# Replacements in an antibody Fv against a four helix bundle protein

The target was a four helix bundle protein from Flavobacteriaceae.

Target sequence: MKDQKFDLEDRLVDFAVSAAIFCRDLPNDSVGVYYGNQLLRSSGSAALNFGELQGTNSDRDFIHKAGLSLKELKESRVNLKILKKLEYANTQKSEGLQDEAEQLIKIIATIIKNKKG

Starting Fv, with the heavy chain (HC) and light chain (LC) each numbered sequentially: VH: QITLKESGPTLVKPTQTLTLTCTFSGFWLFTNSLFISWIRQPPGKALEWLASINYKDEKANNPSLKSRLTVTKDTSKNQVVLTMTNMDPVDTATYYCARLRGGEGNLWYFDVWGQGTLVTVSS VL: DIQMTQSPSSLSTSVGDRVTITCRASQGISNDLAWYQQKPGKAPKLLIYAADILESGVASRFSGSGSGTDFTFTISSLQPEDVATYFCQQDKTDSLTFGQGTKLEIK

Co-folded model of the target and the binder:
Amino acid sequence: MKDQKFDLEDRLVDFAVSAAIFCRDLPNDSVGVYYGNQLLRSSGSAALNFGELQGTNSDRDFIHKAGLSLKELKESRVNLKILKKLEYANTQKSEGLQDEAEQLIKIIATIIKNKKG
Amino acid sequence: QITLKESGPTLVKPTQTLTLTCTFSGFWLFTNSLFISWIRQPPGKALEWLASINYKDEKANNPSLKSRLTVTKDTSKNQVVLTMTNMDPVDTATYYCARLRGGEGNLWYFDVWGQGTLVTVSS
Amino acid sequence: DIQMTQSPSSLSTSVGDRVTITCRASQGISNDLAWYQQKPGKAPKLLIYAADILESGVASRFSGSGSGTDFTFTISSLQPEDVATYFCQQDKTDSLTFGQGTKLEIK
């Protein structure tokens, strides 16, 4: 299975894409538009902030950018919980995205902890 | 609730081709860290991994069985299909599908299993 | 392929006893090892991954240790519901392999 290693940046991109597809299925009312736009922004920002880690010049800069990615994932998780409680979306998809957000949060939190040393 | 369920024939004759379907629910394949896998267990013997597939059709097969195995998926139906050619009585086993997950440290483990289906190969 | 050898192949002991099962890999696998429980007639259930990390929802009496080639699975105080076969699994190479299993029974 060693040829099956995942790329964390790709995993975050996959999350952002899946969240965007999920948002297209939301009701086109003021509530769906508001939370849909918030989820698009946070899930996209999580991937973008993580993608910038290759360009950091210091451990402090790395931790800061990874922290921003972590913050955006936590926002995405809460947004998905709200949309589920509103019954605005497919339950399987919202739960799948919430589970993935939890895993990504754990992974990035561990990366930050290890970098701090 | 995450579930996986195996379906297909329970009796197959020697030389025939076995086709098994894994239908899963409660998640979908959307990330490179999730695979649906097939594992078998002959009566009273060890588990043997057969094949795995992810959302991009990236596949891994047990090298000893590679020529006999095909794994495919239908994402619209949440299904993964195993085909195993030239069945023999030694292939009698319980066949499981399971979700293979990549976690911390790029370690791979089977976090959810189906209940399995017994396939008997005999005349 | 990496061969995974478990010992003992079977074990009979009393409720409350400490149970130790070992798994040896034919090559170094770092900590790329998982432990599963399989009750009679049921599918395997993941207990431990990365050699020593307990899966969410698994009782704290289960633990794992080791790295490289020698790994140990421990039940600190055997309970009646722990009657099962226990398997190790490695994922270091291009194929996944399992140990042959250890059948655990209560006297």

All structures and outcomes described here were computed, and none was measured.

## Step 1: HC F27->Q + HC G103->L

The starting design had no reliable pose, so neither HC F27 in CDR-H1 nor HC G103 in CDR-H3 had assignable contacts. With glutamine and leucine in their places, predicted affinity decreased. The pose remained uncertain and offered no explanation.

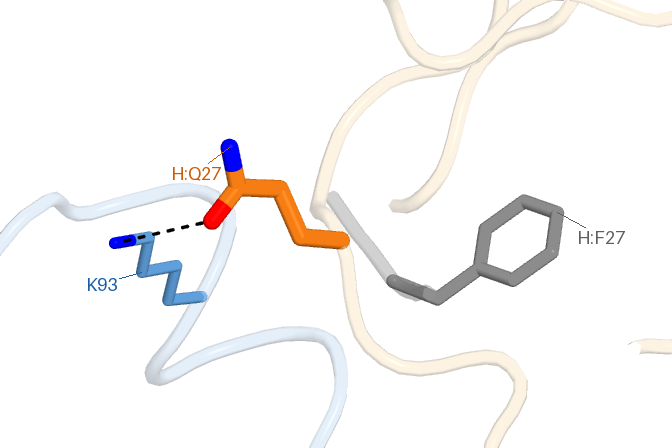
HC F27->Q near target K93, with the old binder laid onto the new pose, the old side chain gray, the new one orange and the target residue blue. Throughout, dashed lines are the polar contacts of just the one model drawn; the description keeps to bonds found in a majority of the models.

## Step 2: HC T31->K

A long, positive side chain replaced a CDR-H1 threonine whose partners were unknown. The modelled interface deteriorated, again without a pose clear enough to interpret.

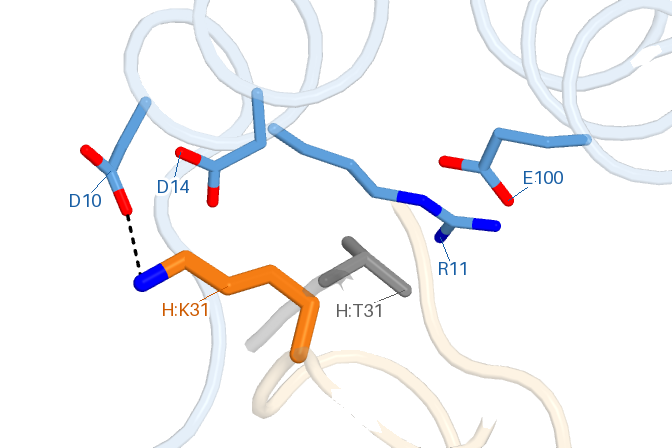
HC T31->K with target D10, R11, D14 and E100.

## Step 3: HC G103->L + HC E104->M

Two adjacent CDR-H3 residues, also without defined contacts, became hydrophobic. The pair was predicted to destabilize the complex. No trustworthy pose emerged, and the starting design remained the running best.

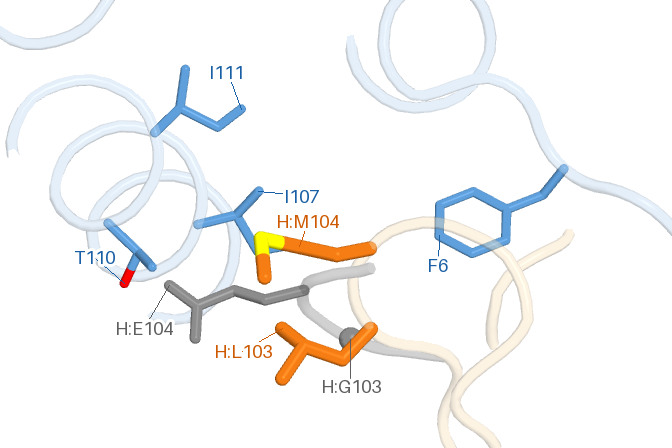
HC G103->L + HC E104->M with target F6, I107, T110 and I111, the old binder overlaid on the new pose.

## Step 4: LC K92->E

This replacement reversed the charge of a CDR-L3 lysine with no established partner. Predicted affinity increased, and the variant became the running best. The pose was now defined, with LC E92 grazing target K2. Relief of repulsion between the lysines was a plausible cause, although no salt bridge appeared there.

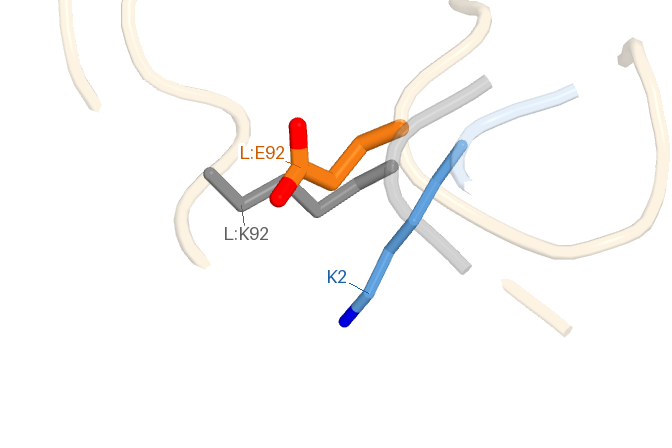
LC K92->E beside target K2.

## Step 5: LC D91->M

The neighbouring aspartate, which brushed target M1 and K2, became methionine. The modelled interface deteriorated, and the pose became uncertain again. Together with step 4, this suggested that negative charge suited the target's amino terminus.

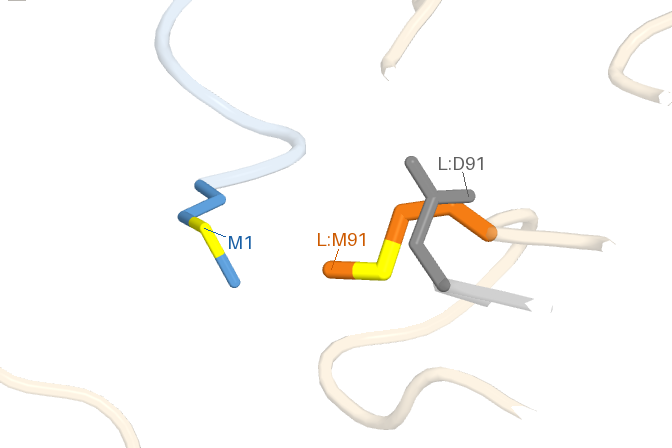
LC D91->M beside target M1.

## Step 6: HC G103->L + LC S56->D

HC G103 lightly touched target F6, R11 and I107, while LC S56 in CDR-L2 just reached target K106. Replacing them with leucine and aspartate decreased predicted affinity sharply. No dependable pose remained to show which was responsible.

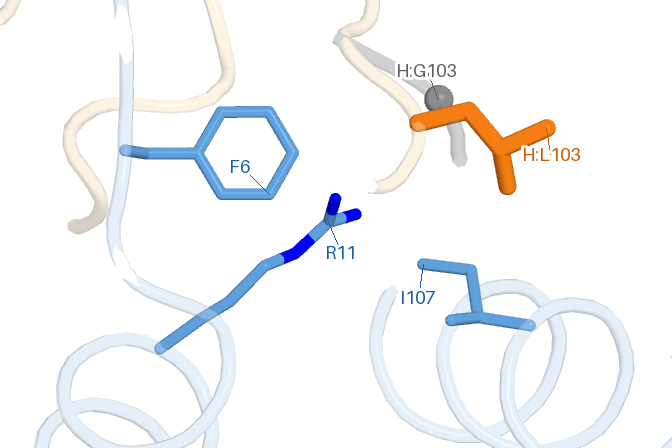
HC G103->L with target F6, R11 and I107.

## Step 7: HC W28->F + HC T31->S

Both CDR-H1 side chains were made smaller. HC W28 had rested against target S18 and K93, and HC T31 had skimmed target R11, D14 and E100. Predicted affinity was essentially unchanged, and the pair was not kept. HC F28 lay against target K93, G96 and L97, while HC S31 still grazed target R11 and D14. A smaller ring apparently could serve on this helical surface.

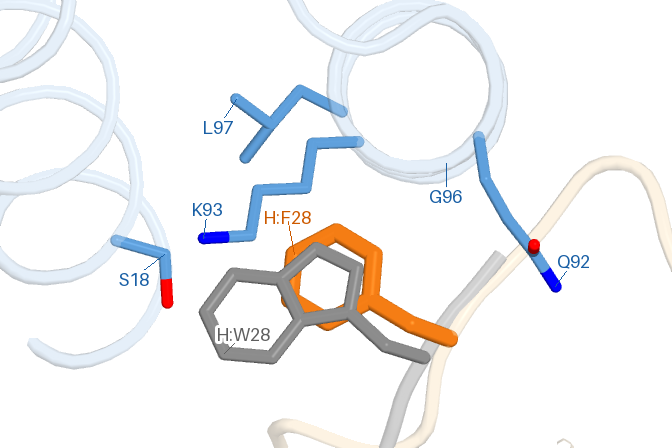
HC W28->F with target S18, Q92, K93, G96 and L97.

## Step 8: HC G103->L + LC D94->S

Leucine again replaced the glycine near target F6, R11 and I107, this time with serine replacing a CDR-L3 aspartate that brushed target M1 and D3. The modelled interface deteriorated greatly and lost its defined pose. Every variant carrying HC L103 had fared worse, perhaps because the loop needed glycine's small size or flexibility, but that replacement was never tested alone.

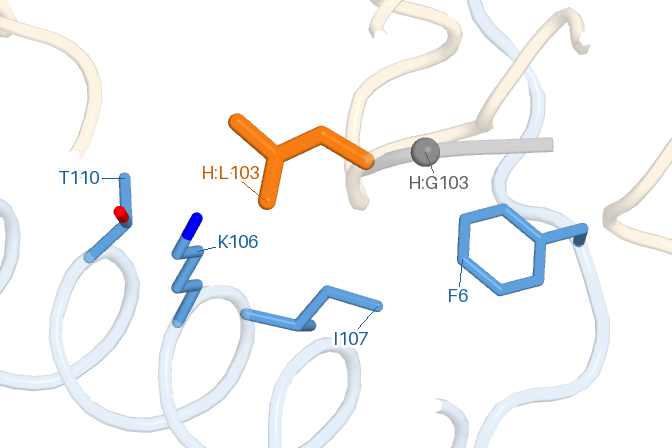
HC G103->L with target F6, K106, I107 and T110.

## Step 9: HC N32->S + HC S33->G

Two CDR-H1 residues were trimmed. Both had leaned on target F6, and HC S33 had also packed against and hydrogen-bonded to target R11. Predicted affinity increased markedly, giving a new running best.

HC S32 made a backbone hydrogen bond to target D14, and HC G33 only grazed target R11. HC T31 gained packing and a hydrogen bond with target E100, while HC E104 lost its packing on target I107 and bonded to target Q103. The smaller residues probably let the loops settle into better polar contacts with the helices.

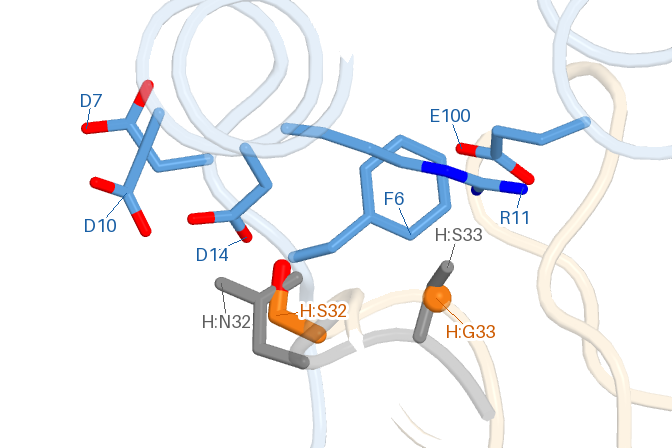
HC N32->S + HC S33->G with target F6, R11, D14 and E100.

## Step 10: HC A60->V + HC G105->E

Valine replaced a CDR-H2 alanine that sat against target M1, and glutamate replaced a CDR-H3 glycine with no consistent contact. The pair was predicted to stabilize the complex and was carried forward.

HC V60 reached both target M1 and Q4, and HC E105 lightly touched target T110 and N114. LC D91 gained a backbone-to-backbone hydrogen bond with target M1, and HC I2 met target D99, though HC F30 left target G96. Fuller packing around the target's amino terminus may have helped, but the two contributions could not be separated.

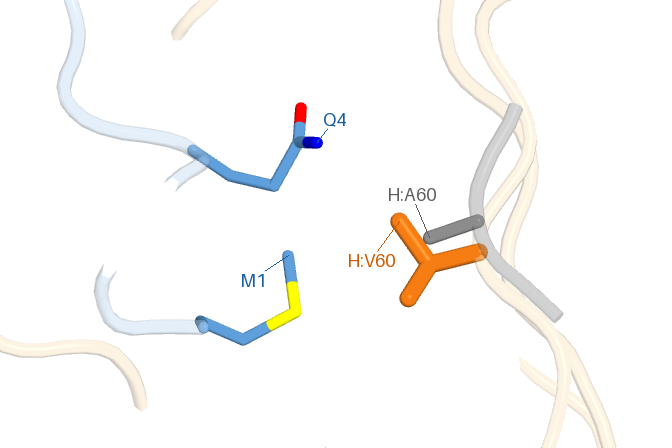
HC A60->V with target M1 and Q4.

## Step 11: HC W28->F + HC G33->S

HC W28, now lying against target K93 and L97, became phenylalanine, and HC G33, at the edge of target R11, returned to serine. Predicted affinity decreased.

HC F28 made the same contacts as in step 7, and HC S33 recovered those with target F6 and R11. Meanwhile, HC T31 switched from target E100 to D14. Since phenylalanine had been tolerated earlier, serine was the likelier cause, though the backgrounds differed.

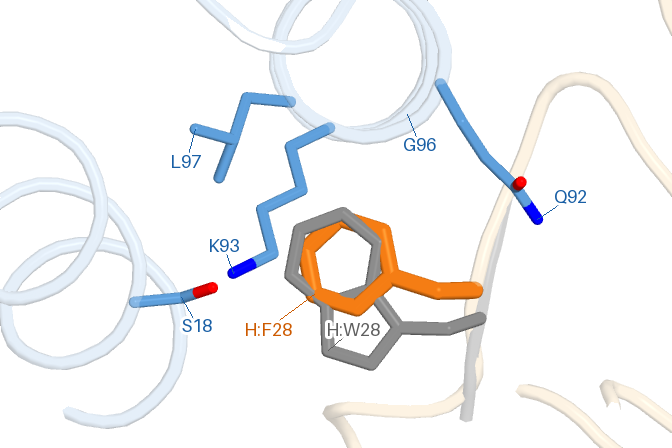
HC W28->F with target S18, Q92, K93, G96 and L97.

## Step 12: HC R99->Y + HC E104->W

Aromatics replaced two charged CDR-H3 residues. HC R99 had formed a salt bridge with target D99, and HC E104 had hydrogen-bonded to target Q103 while lying along target K106 and T110. The change was predicted to destabilize the complex severely.

HC Y99 hardly reached target D99, and HC W104 moved onto target L8, F50 and I111. That hydrophobic packing, even with a new salt bridge from HC K56 to target D14, apparently could not repay the lost polar contacts.

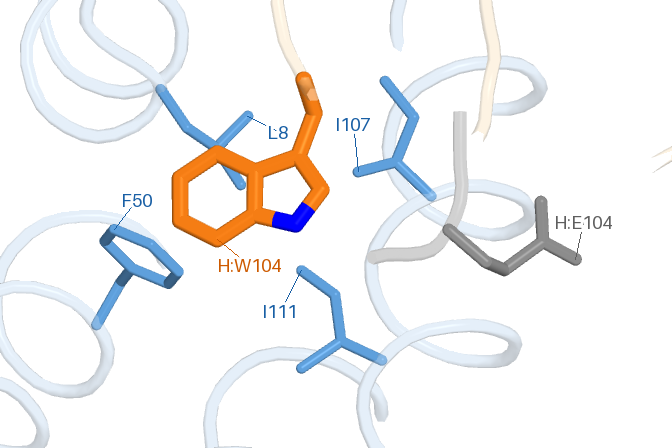
HC E104->W with target L8, F50, I107 and I111, the old binder overlaid on the new pose.

## Step 13: HC F35->I

Isoleucine replaced a CDR-H1 ring that rested on target M1 and Q4. The modelled interface deteriorated. HC I35 met target F6 instead, and the pose shifted. Despite new contacts elsewhere, HC W28 lost target L97 and HC F30 lost target S18, suggesting that the ring had helped set the Fv's orientation.

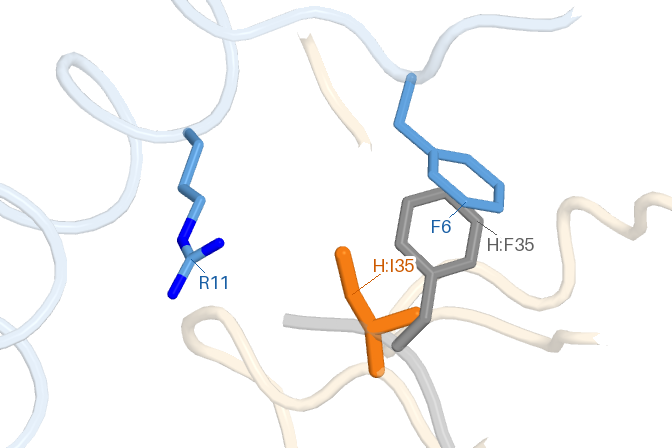
HC F35->I with target F6 and R11, the old binder overlaid on the new pose.

## Step 14: HC S32->N + HC G33->S

This step restored both starting residues. In the running best, HC S32 only skimmed target F6, R11 and D14, and HC G33 grazed target R11. A large decrease in predicted affinity followed.

Both restored residues packed against target F6, with HC N32 bonding to the backbone of target D7 and HC S33 to target R11. Yet HC T31 again lost target E100, and HC I2 lost target D99. Extra local contacts seemed to come at the expense of the wider fit.

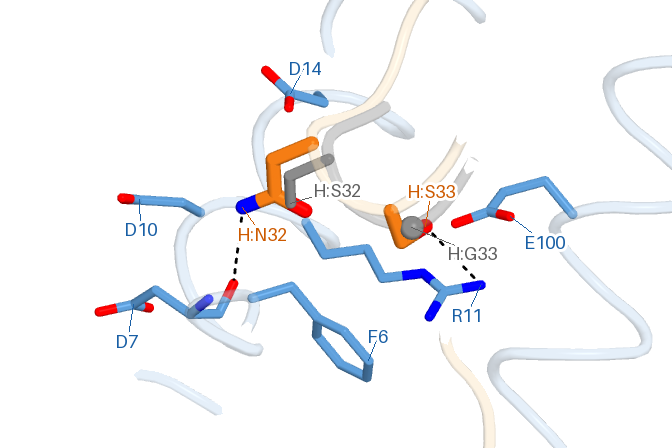
HC S32->N + HC G33->S with target F6, D7, R11, D14 and E100.

## Step 15: HC N106->W + HC W108->S

These replacements moved bulk along CDR-H3. HC N106 had lain against target K5 and F6, bonding to the latter's backbone, and HC W108 had covered target M1, Q4 and F6. The modelled interface deteriorated substantially.

In a shifted pose, HC W106 merely brushed target K2, and HC S108 had no lasting contact. The loop had probably lost its hold on the target's amino-terminal segment.

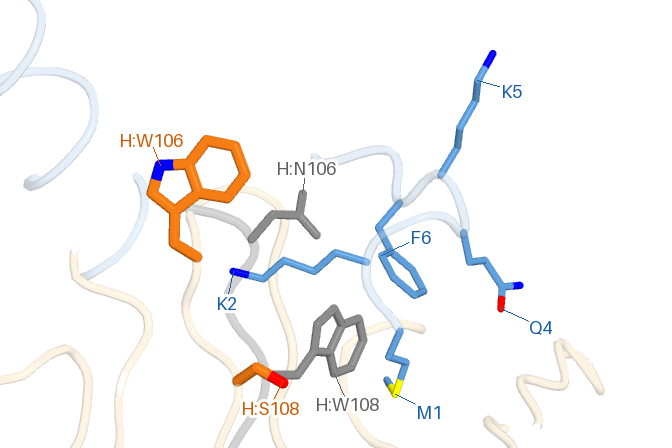
HC N106->W + HC W108->S with target M1, K2, Q4, K5 and F6.

## Step 16: HC E104->Y + LC L96->F

Tyrosine replaced the glutamate that engaged target Q103, K106 and T110, and phenylalanine replaced a CDR-L3 leucine on target M1. Predicted affinity decreased.

LC F96 kept its contact with target M1, while HC Y104 lay against target T110 and I111 and bonded to target N114. Target E100 gained a salt bridge with HC R101 but lost its hydrogen bond to HC T31. As in step 12, an aromatic at HC 104 gave up the bond to target Q103, a possible cost that neither step isolated.

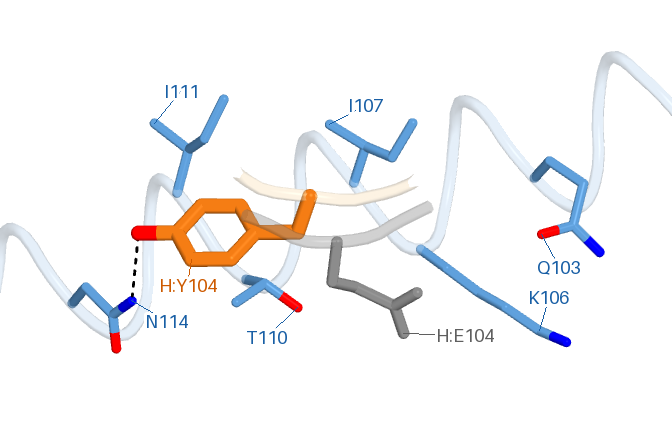
HC E104->Y with target Q103, K106, T110, I111 and N114.

## HC N32->S + HC S33->G + HC A60->V + HC G105->E + LC K92->E

The best design overall came from step 10 and carried these five replacements. Its interface was modelled with confidence, and its predicted affinity was far above that of the start.

Final sequence: VH: QITLKESGPTLVKPTQTLTLTCTFSGFWLFTSGLFISWIRQPPGKALEWLASINYKDEKVNNPSLKSRLTVTKDTSKNQVVLTMTNMDPVDTATYYCARLRGGEENLWYFDVWGQGTLVTVSS VL: DIQMTQSPSSLSTSVGDRVTITCRASQGISNDLAWYQQKPGKAPKLLIYAADILESGVASRFSGSGSGTDFTFTISSLQPEDVATYFCQQDETDSLTFGQGTKLEIK

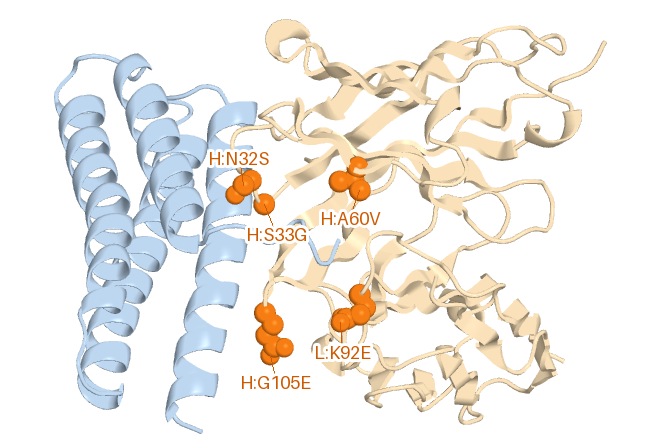
The final complex, with the target pale blue, the binder pale orange and side chains that differ from the start as orange spheres.

Around the target's amino-terminal segment, the predictions favored a hydrophobic enclosure for target M1, built from aromatic HC F35 and W108 and aliphatic HC V60, HC L100 and LC L96. LC D91 and T93 added backbone hydrogen bonds to that methionine, and HC N106 bonded to the backbone of target F6. Acidic side chains were preferred at LC 91 and 92.

On the helices, they favored aromatics at HC 28 and 30 against target L97, together with matched polar partners: HC R99 and R101 for target D99, HC T31 for target E100, HC E104 and Y109 for target Q103, and HC Y55 for target D14.

They also favored keeping HC 32 and 33 small, and probably HC 103 as glycine. The changes to avoid were those that removed the rings beside target M1 or traded the charged CDR-H3 contacts for aromatic bulk, even when new contacts formed in their place.